Engineer: The target is sex-regulated protein janus-A from Ditrysia. The site combines its helical N-terminal region with a patch of loops, strands and a helix further along the chain.

Target sequence: MLKTILKLTNNNCVVFTNRIKLIHASLNSHQSIKKMSSKALDAVPKVDIDPSGVFKYILIKVHDEEKNNEETSTVIVRGYKRCNYHSDIYDEVQEKLQPLDCEPLGGGRISHEPDNKKIHIYGYSQGYGKADHEVTAKIVKDAYPSYTITVSDEGY

Starting minibinder, 85 residues: MREFLEKLSDEQIANRLFQLAELLSGSSDVSEEEKEEYKEEYEELAEVANERMGFLYKVYKALKEAGFPESILSIIREVMREGDQ

Co-folded model of the target and the binder:
């Protein structure tokens, strides 16, 4: 982290200094991405995780701006063993759900044992933060009602 | 001291890290003694930042909203991958 941040600033010190000042001021004009007509959040699966094994997961908030007076959103769970990094999961989901706007709520790991009907939710993402695993557990329980679902705030 | 740095917000940490990096990168008016002090502060502050889960994504999002180019944004994403356990 330290060396990479130094490389970043060394390459573009003047540009970064001016841009950092803009970061201090939260953009007064909130720039929402204007979206083409989009389908309702109802078409977005609440849970899409690998059928077995141990893999990283991201808890994601998905927004639909069809209702200007009230924010409409849903929270979804995504996790795939093929994704080596939490950022790979989030990027794939964000791309697939365009033009819906996504916000990562944190990450972790899921251990999915289908033979024993067990799911264990634990860990964190250093870059995205630790997800509220109790939220994840409630969402996963709705999709796997016969499963034993456990959470831990400890682990990898 | 470390205890003081740990009370800073993520935004205060990020802004100070970038400010220190600029000072260390060869701003002309910093003595060698001042550079050593800034380097010590930078290293300690970076350790505090590394203990903040979600810090890198907040930096990435802020830079993206400020219109930084993908060449810069990709560096932050690479750091996120390197630290992903």
């Amino acid at each position: 982290m330290l060396k990479t941040i130094l490389k970043l600033t060394n390459n573009n010190c003047v540009v970064f200094t001016n841009r950092i000042k803009l970061i201090h001021a939260s953009l007064n004009s909130h720039q929402s991405i204007k979206k083409m007509s989009s389908k309702a959040l109802d078409a977005v699966p609440k849970v899409d995780i690998d059928p077995s094994g141990v893999f990283k997961y991201i808890l994601i908030k998905v927004h639909d701006e069809e209702k200007n007076n009230e924010e409409t959103s849903t929270v979804i769970v995504r996790g795939y063993k093929r994704c080596n990094y939490h950022s790979d999961i989030y990027d794939e989901v964000q791309e697939k759900l365009q033009p819906l706007d996504c916000e990562p709520l944190g990450g972790g790991r899921i251990s999915h044992e289908p033979d024993n009907k067990k799911i264990h939710i634990y860990g964190y993402s250093q870059g995205y933060g630790k997800a509220d695993h109790e939220v994840t557990a409630k969402i996963v329980k709705d999709a796997y009602p016969s499963y034993t679902i456990t959470v831990s705030d400890e682990g990898y | 001291m470390r205890e003081f740095l740990e009370k800073l917000s993520d935004e205060q940490i990020a802004n100070r890290l970038f400010q220190l990096a600029e000072l260390l990168s060869g701003s002309s008016d910093v003595s060698e003694e001042e550079k050593e002090e800034y380097k010590e502060e930078y290293e300690e502050l970076a350790e505090v930042a590394n203990e903040r889960m979600g810090f890198l994504y907040k930096v990435y999002k802020a830079l993206k909203e400020a219109g930084f180019p993908e060449s810069i944004l990709s560096i932050i994403r690479e750091v996120m991958r390197e630290g992903d356990q």

Analyst: All structures here are modelled, and all binding effects are predicted from them, not measured.

Engineer: How does predicted affinity change with M53E, in the binder's loop between helices 3 and 4?

Analyst: It falls. The methionine rests against target Y124 and G129, while the glutamate candidate has no reliable pose. Losing that nonpolar packing is a plausible cause.

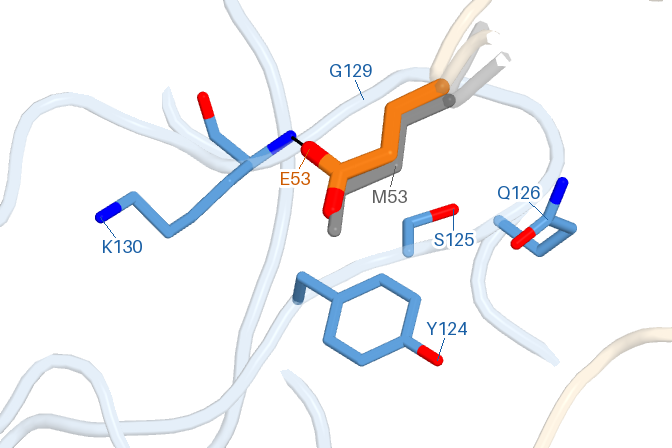
M53E near target Y124 and G129, with the old side chain gray, the new one orange and target residues blue. Each close-up shows one of several predicted models, with close polar atoms joined by dashes; the text counts only contacts that most of the models share.

Engineer: With R81V, in helix 5, would the binder hold the target more firmly?

Analyst: No, far less firmly, by prediction. The arginine lies against target Y85 and forms a salt bridge with target D88. Valine is short and uncharged, so it cannot supply that bridge, which may be why no dependable pose emerges.

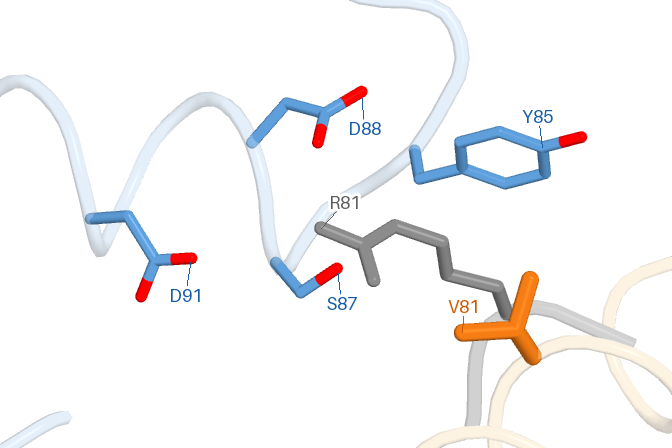
R81V laid onto the parent's pose, beside target Y85 and D88.

Engineer: Is the D84E candidate, altered in the binder's C-terminal tail, going to bind worse?

Analyst: Yes, it is predicted to bind much worse. The aspartate forms a salt bridge with target K56, touches target Y85 and H86, and hydrogen-bonds to both the backbone and side chain of that histidine. Glutamate keeps the charge yet gives no trustworthy pose, suggesting that one extra carbon is too much for this network.

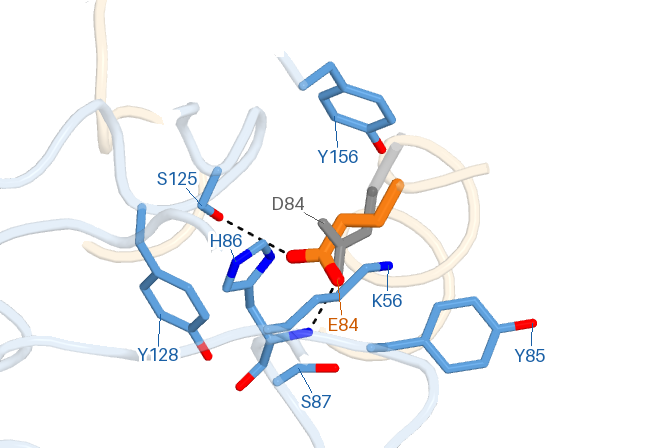
D84E among target K56, Y85 and H86.

Engineer: Would R16I, in helix 2, likely compromise the binder's hold?

Analyst: Unlikely; the predicted hold tightens greatly. The arginine has no consistent partner, whereas isoleucine nestles against target I5, L8 and T9. A branched hydrocarbon probably suits this largely nonpolar helix face better than a charge does.

The pose also shifts, which may contribute. Binder F4 now meets target L6 and T9, and binder L5 meets target I5, while binder A21 leaves target T9 and binder Y42 leaves target L2. R16I enters the parent sequence, the best design so far, on which each new candidate is built.

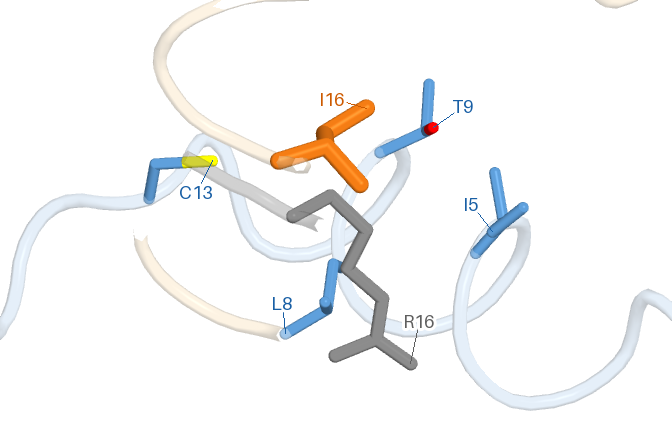
R16I beside target I5, L8 and T9, with the old binder laid onto the new pose.

Engineer: Say whether Q12F, also in helix 2, hurts or helps binding.

Analyst: It helps, in the prediction. Glutamine only grazes target T9, but phenylalanine lies against both I5 and T9 of the target. One turn from binder I16, the ring plausibly extends the same hydrophobic patch. Binder F4 trades target L6 and T9 for L2, binder L5 loses target I5, and binder Y38 gains a hydrogen bond to target K7. The parent sequence now carries Q12F and R16I.

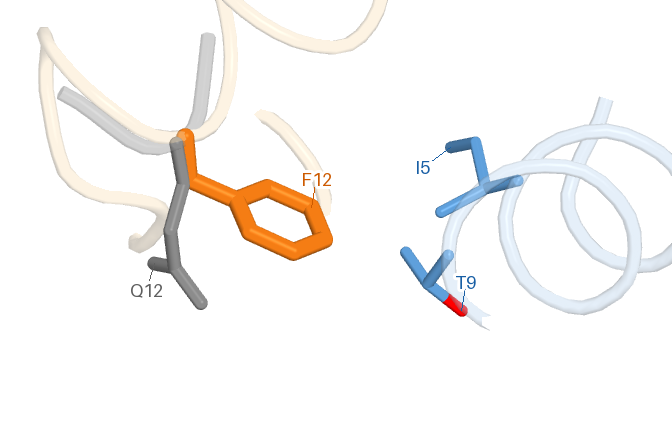
Q12F beside target I5 and T9.

Engineer: Is binding worse or better with E41W, in helix 3?

Analyst: Worse, as modelled. The glutamate touches target M1 and T4, hydrogen-bonding to the backbone of the first and the side chain of the second. Tryptophan still touches both but makes neither bond, a loss apparently not offset by a new contact between binder E22 and target R19.

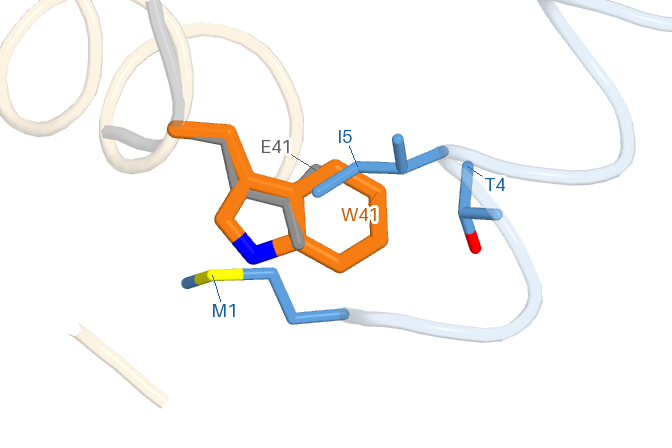
E41W near target M1, T4 and I5.

Engineer: Describe the change in predicted affinity from D84N, back in the tail.

Analyst: It falls sharply, and the candidate cannot be placed with confidence. Asparagine is about the size of aspartate but neutral, so it cannot form the salt bridge with target K56. Taken with D84E, this suggests that the position needs both the charge and the short reach.

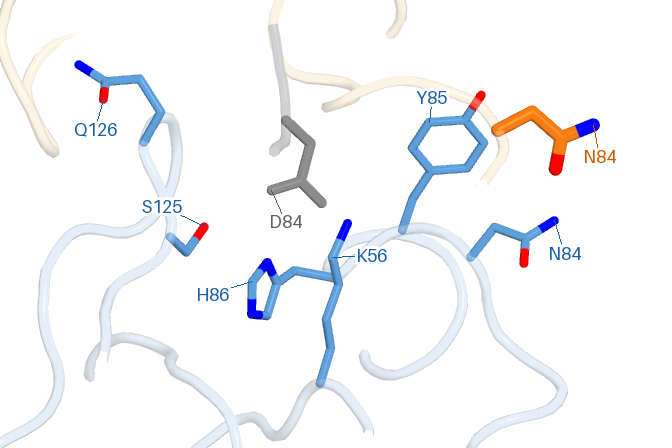
D84N laid onto the parent's pose, near target K56, Y85 and H86.

Engineer: Given Y57E, in helix 4, would the binder hold on more firmly?

Analyst: No, the computed hold is far weaker. The tyrosine sits against target P104 and Y128, and its backbone hydrogen-bonds to that of target G127. With glutamate there is no reliable pose. The backbone bond is still chemically possible, so the likelier problem is swapping a broad ring for a charge.

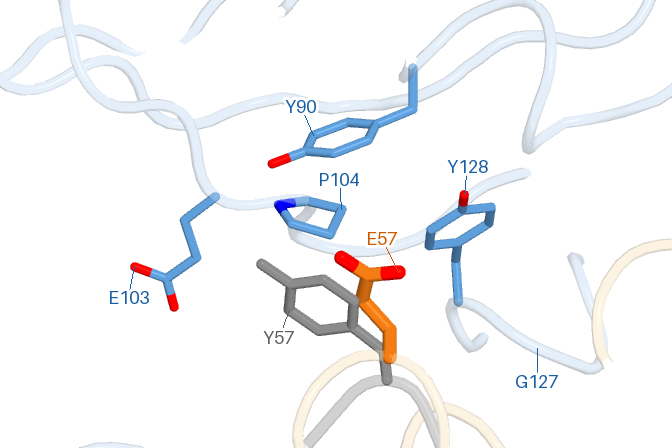
Y57E near target P104, G127 and Y128.

Engineer: Is the R81I candidate, in helix 5 again, going to bind worse?

Analyst: Yes, worse by prediction. Isoleucine keeps the contact with target Y85 but loses the salt bridge to target D88. As with valine, a nonpolar side chain seems no substitute for the charge pair.

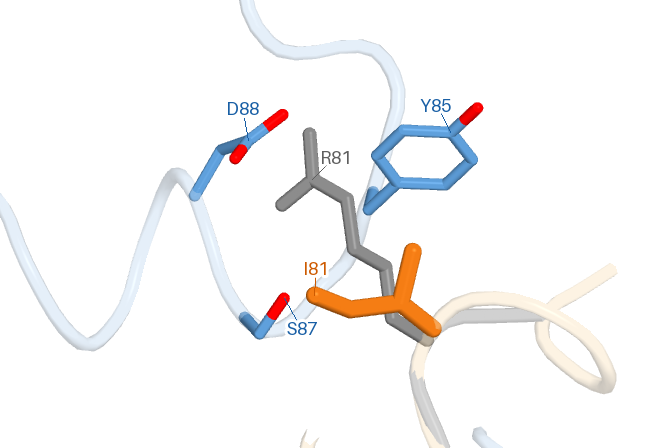
R81I beside target Y85, S87 and D88.

Engineer: Would the loop replacement M53G likely compromise the hold?

Analyst: Yes, it is expected to do so severely. In the parent sequence, methionine contacts target Y124, Q126, G129 and K130; glycine merely brushes Q126 and G129. Contacts also come and go elsewhere, and the losses include a hydrogen bond from the backbone of binder E51 to target Q126. Both replacements here point to a need for methionine's nonpolar bulk, and glycine may also loosen the loop.

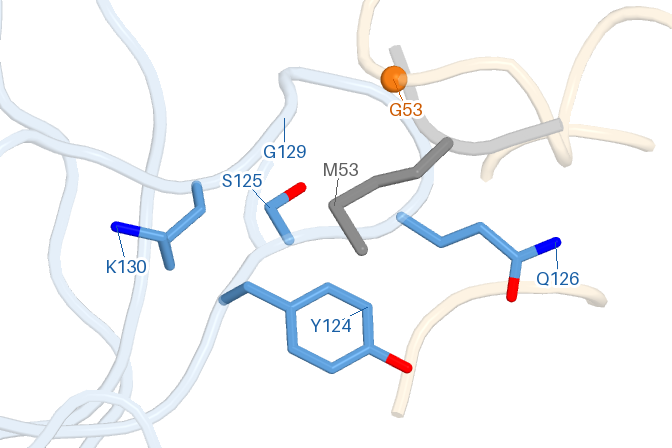
M53G near target Y124, Q126, G129 and K130.

Engineer: Does M1F, at the binder's N-terminus, hurt or help?

Analyst: It hurts predicted binding. The binder's methionine reaches target M1 and L2, while phenylalanine reaches only L2. A flexible chain may fit the target's terminus more easily than a rigid ring.

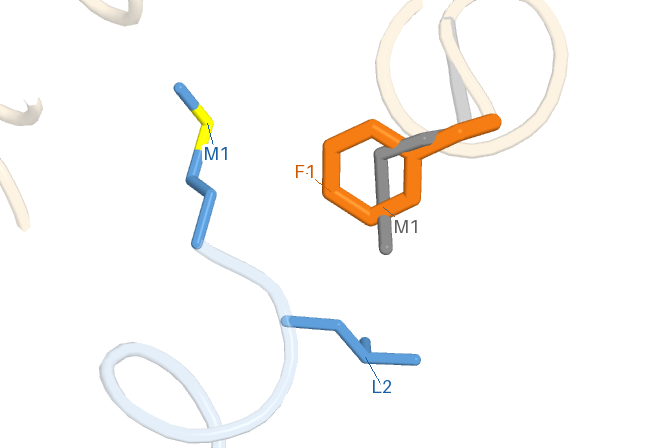
Binder M1F beside target M1 and L2.

Engineer: Is binding worse or better with E11I, in helix 2?

Analyst: Far worse, as computed. Glutamate only skims target I20, I23, H24 and L27, and isoleucine settles onto I20, which alone looks favorable. However, binder F12 loses target I5, binder I16 loses target L8, and binder Y38 loses its hydrogen bond to target K7. The local gain seems to come at the expense of the neighboring patch.

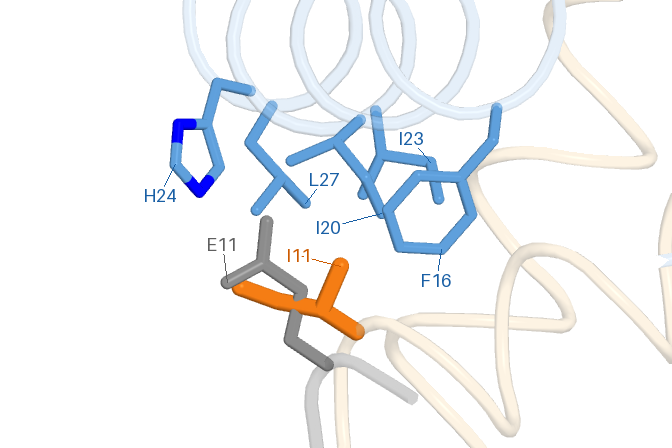
E11I near target I20, I23, H24 and L27.

Engineer: What happens to predicted affinity with Q85E, at the binder's last residue?

Analyst: It falls. The glutamine leans on target Y156, and its backbone hydrogen-bonds to target K56 and R109. Glutamate exchanges all of this for a bond from its backbone to target Y156. Nearby positive residues evidently do not guarantee a benefit from added negative charge.

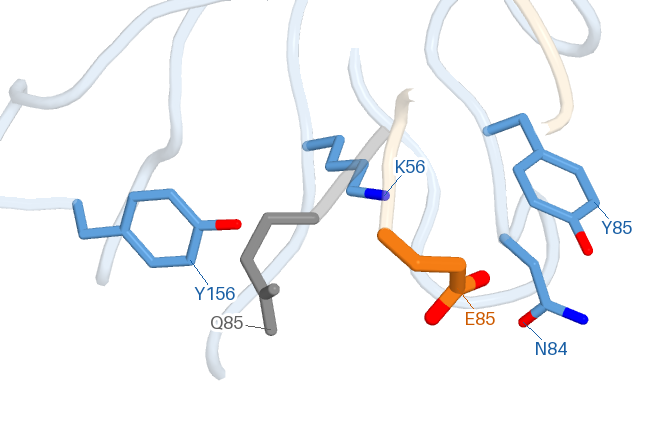
Q85E near target K56, Y85 and Y156.

Engineer: If the tail carried D84S, would the binder hold more firmly?

Analyst: No, much less firmly in the prediction, with no dependable pose. Serine can hydrogen-bond, but it is neutral and shorter than aspartate, so it probably cannot reproduce the links to target K56 and H86.

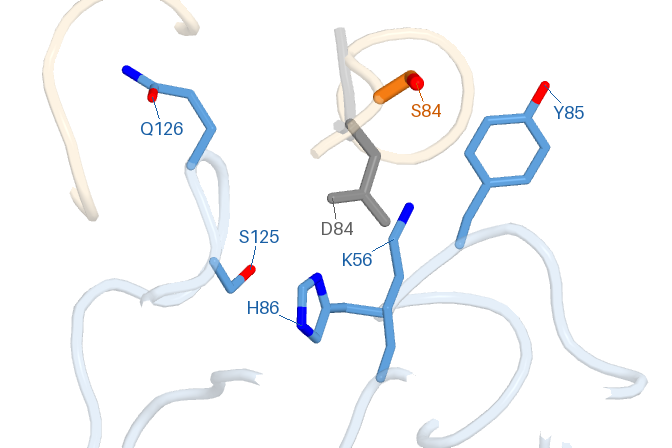
D84S among target K56, Y85 and H86.

Engineer: Is the F55L candidate, changed in helix 4, going to bind worse?

Analyst: Yes, modelled binding is worse. Phenylalanine presses on target L27, whereas leucine hardly reaches target L27 or G127. The smaller side chain probably leaves a gap, and new contacts from binder E11 to target L27 and binder E22 to target R19 do not appear to compensate.

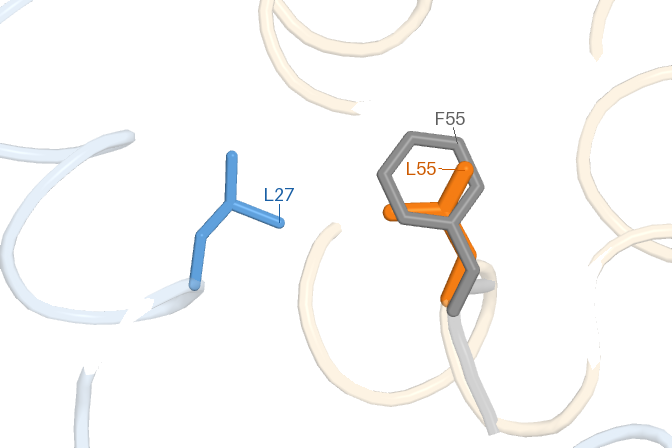
F55L beside target L27.

Engineer: Would A66Q, further along helix 4, likely compromise the hold?

Analyst: Unlikely; the predicted hold stays about the same. Alanine just brushes target L22 and glutamine finds no lasting partner, so the position seems peripheral. Elsewhere, binder N15 gains contact with target I20, and binder K58 loses its backbone hydrogen bond to target S26. The parent sequence keeps alanine.

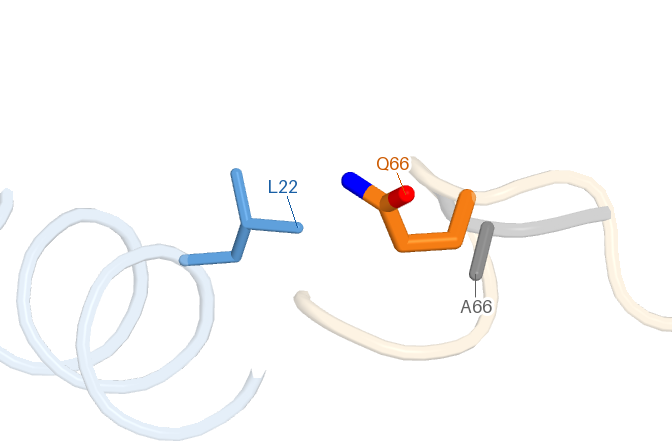
A66Q beside target L22.

Engineer: Say whether N15R, in helix 2, hurts or helps.

Analyst: It is predicted to hurt. Asparagine touches target F16 and hydrogen-bonds to target R19. Arginine touches target F16 and I20 but gives up that bond, and may be repelled by the target's arginine. Binder F18 also loses contact with target R19, and binder K58 loses its bond to target S26.

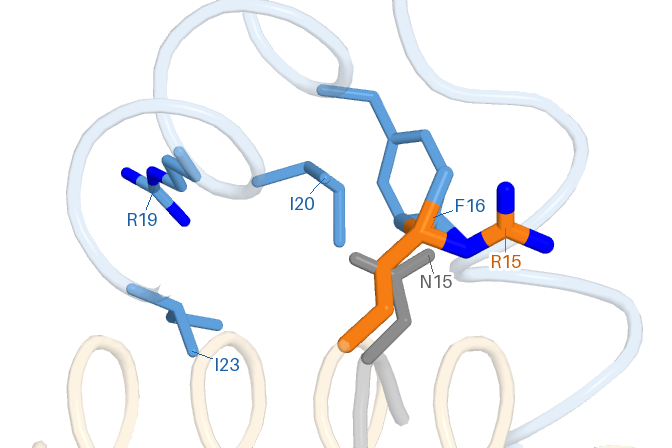
N15R near target F16, R19 and I20.

Engineer: Which design comes out best overall?

Analyst: The starting design plus Q12F and R16I. Its predicted binding is far better than at the start, and its interface is modelled with confidence.

Final sequence: MREFLEKLSDEFIANILFQLAELLSGSSDVSEEEKEEYKEEYEELAEVANERMGFLYKVYKALKEAGFPESILSIIREVMREGDQ

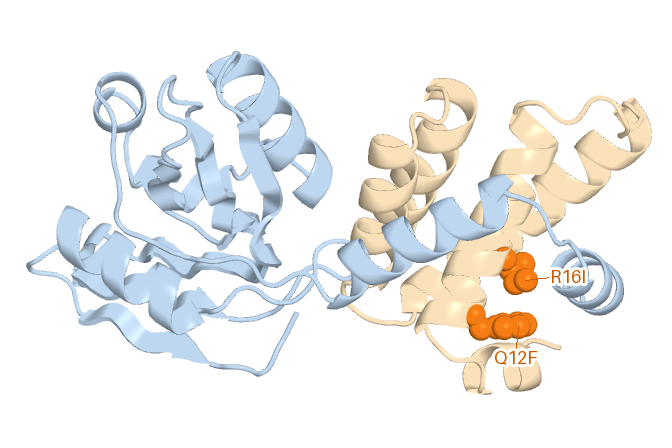
The final complex, with the target pale blue, the binder pale orange and the side chains of F12 and I16 as orange spheres.

Engineer: So what does this target want from a binder?

Analyst: At the target's N-terminal region, the predictions favor hydrophobic side chains at binder positions 12 and 16, covering target I5, L8 and T9. Around them they favor hydrogen-bonding partners, binder E41 for target M1 and T4 and binder N15 for target R19, along with the binder's flexible M1 and its F55 ring against target L27.

Across the rest of the site, they favor the nonpolar length of binder M53 and the ring of binder Y57 along the target loop from Y124 to K130. They also favor two charge pairs, binder R81 with target D88 and binder D84 with target K56, where even close relatives of aspartate fare badly.

They argue against removing those charges, shrinking or charging the packing residues, making binder position 85 acidic, or trading hydrogen bonds for bulk. Added hydrophobicity is favored only in places: at binder position 11 it gains a local contact while others are lost.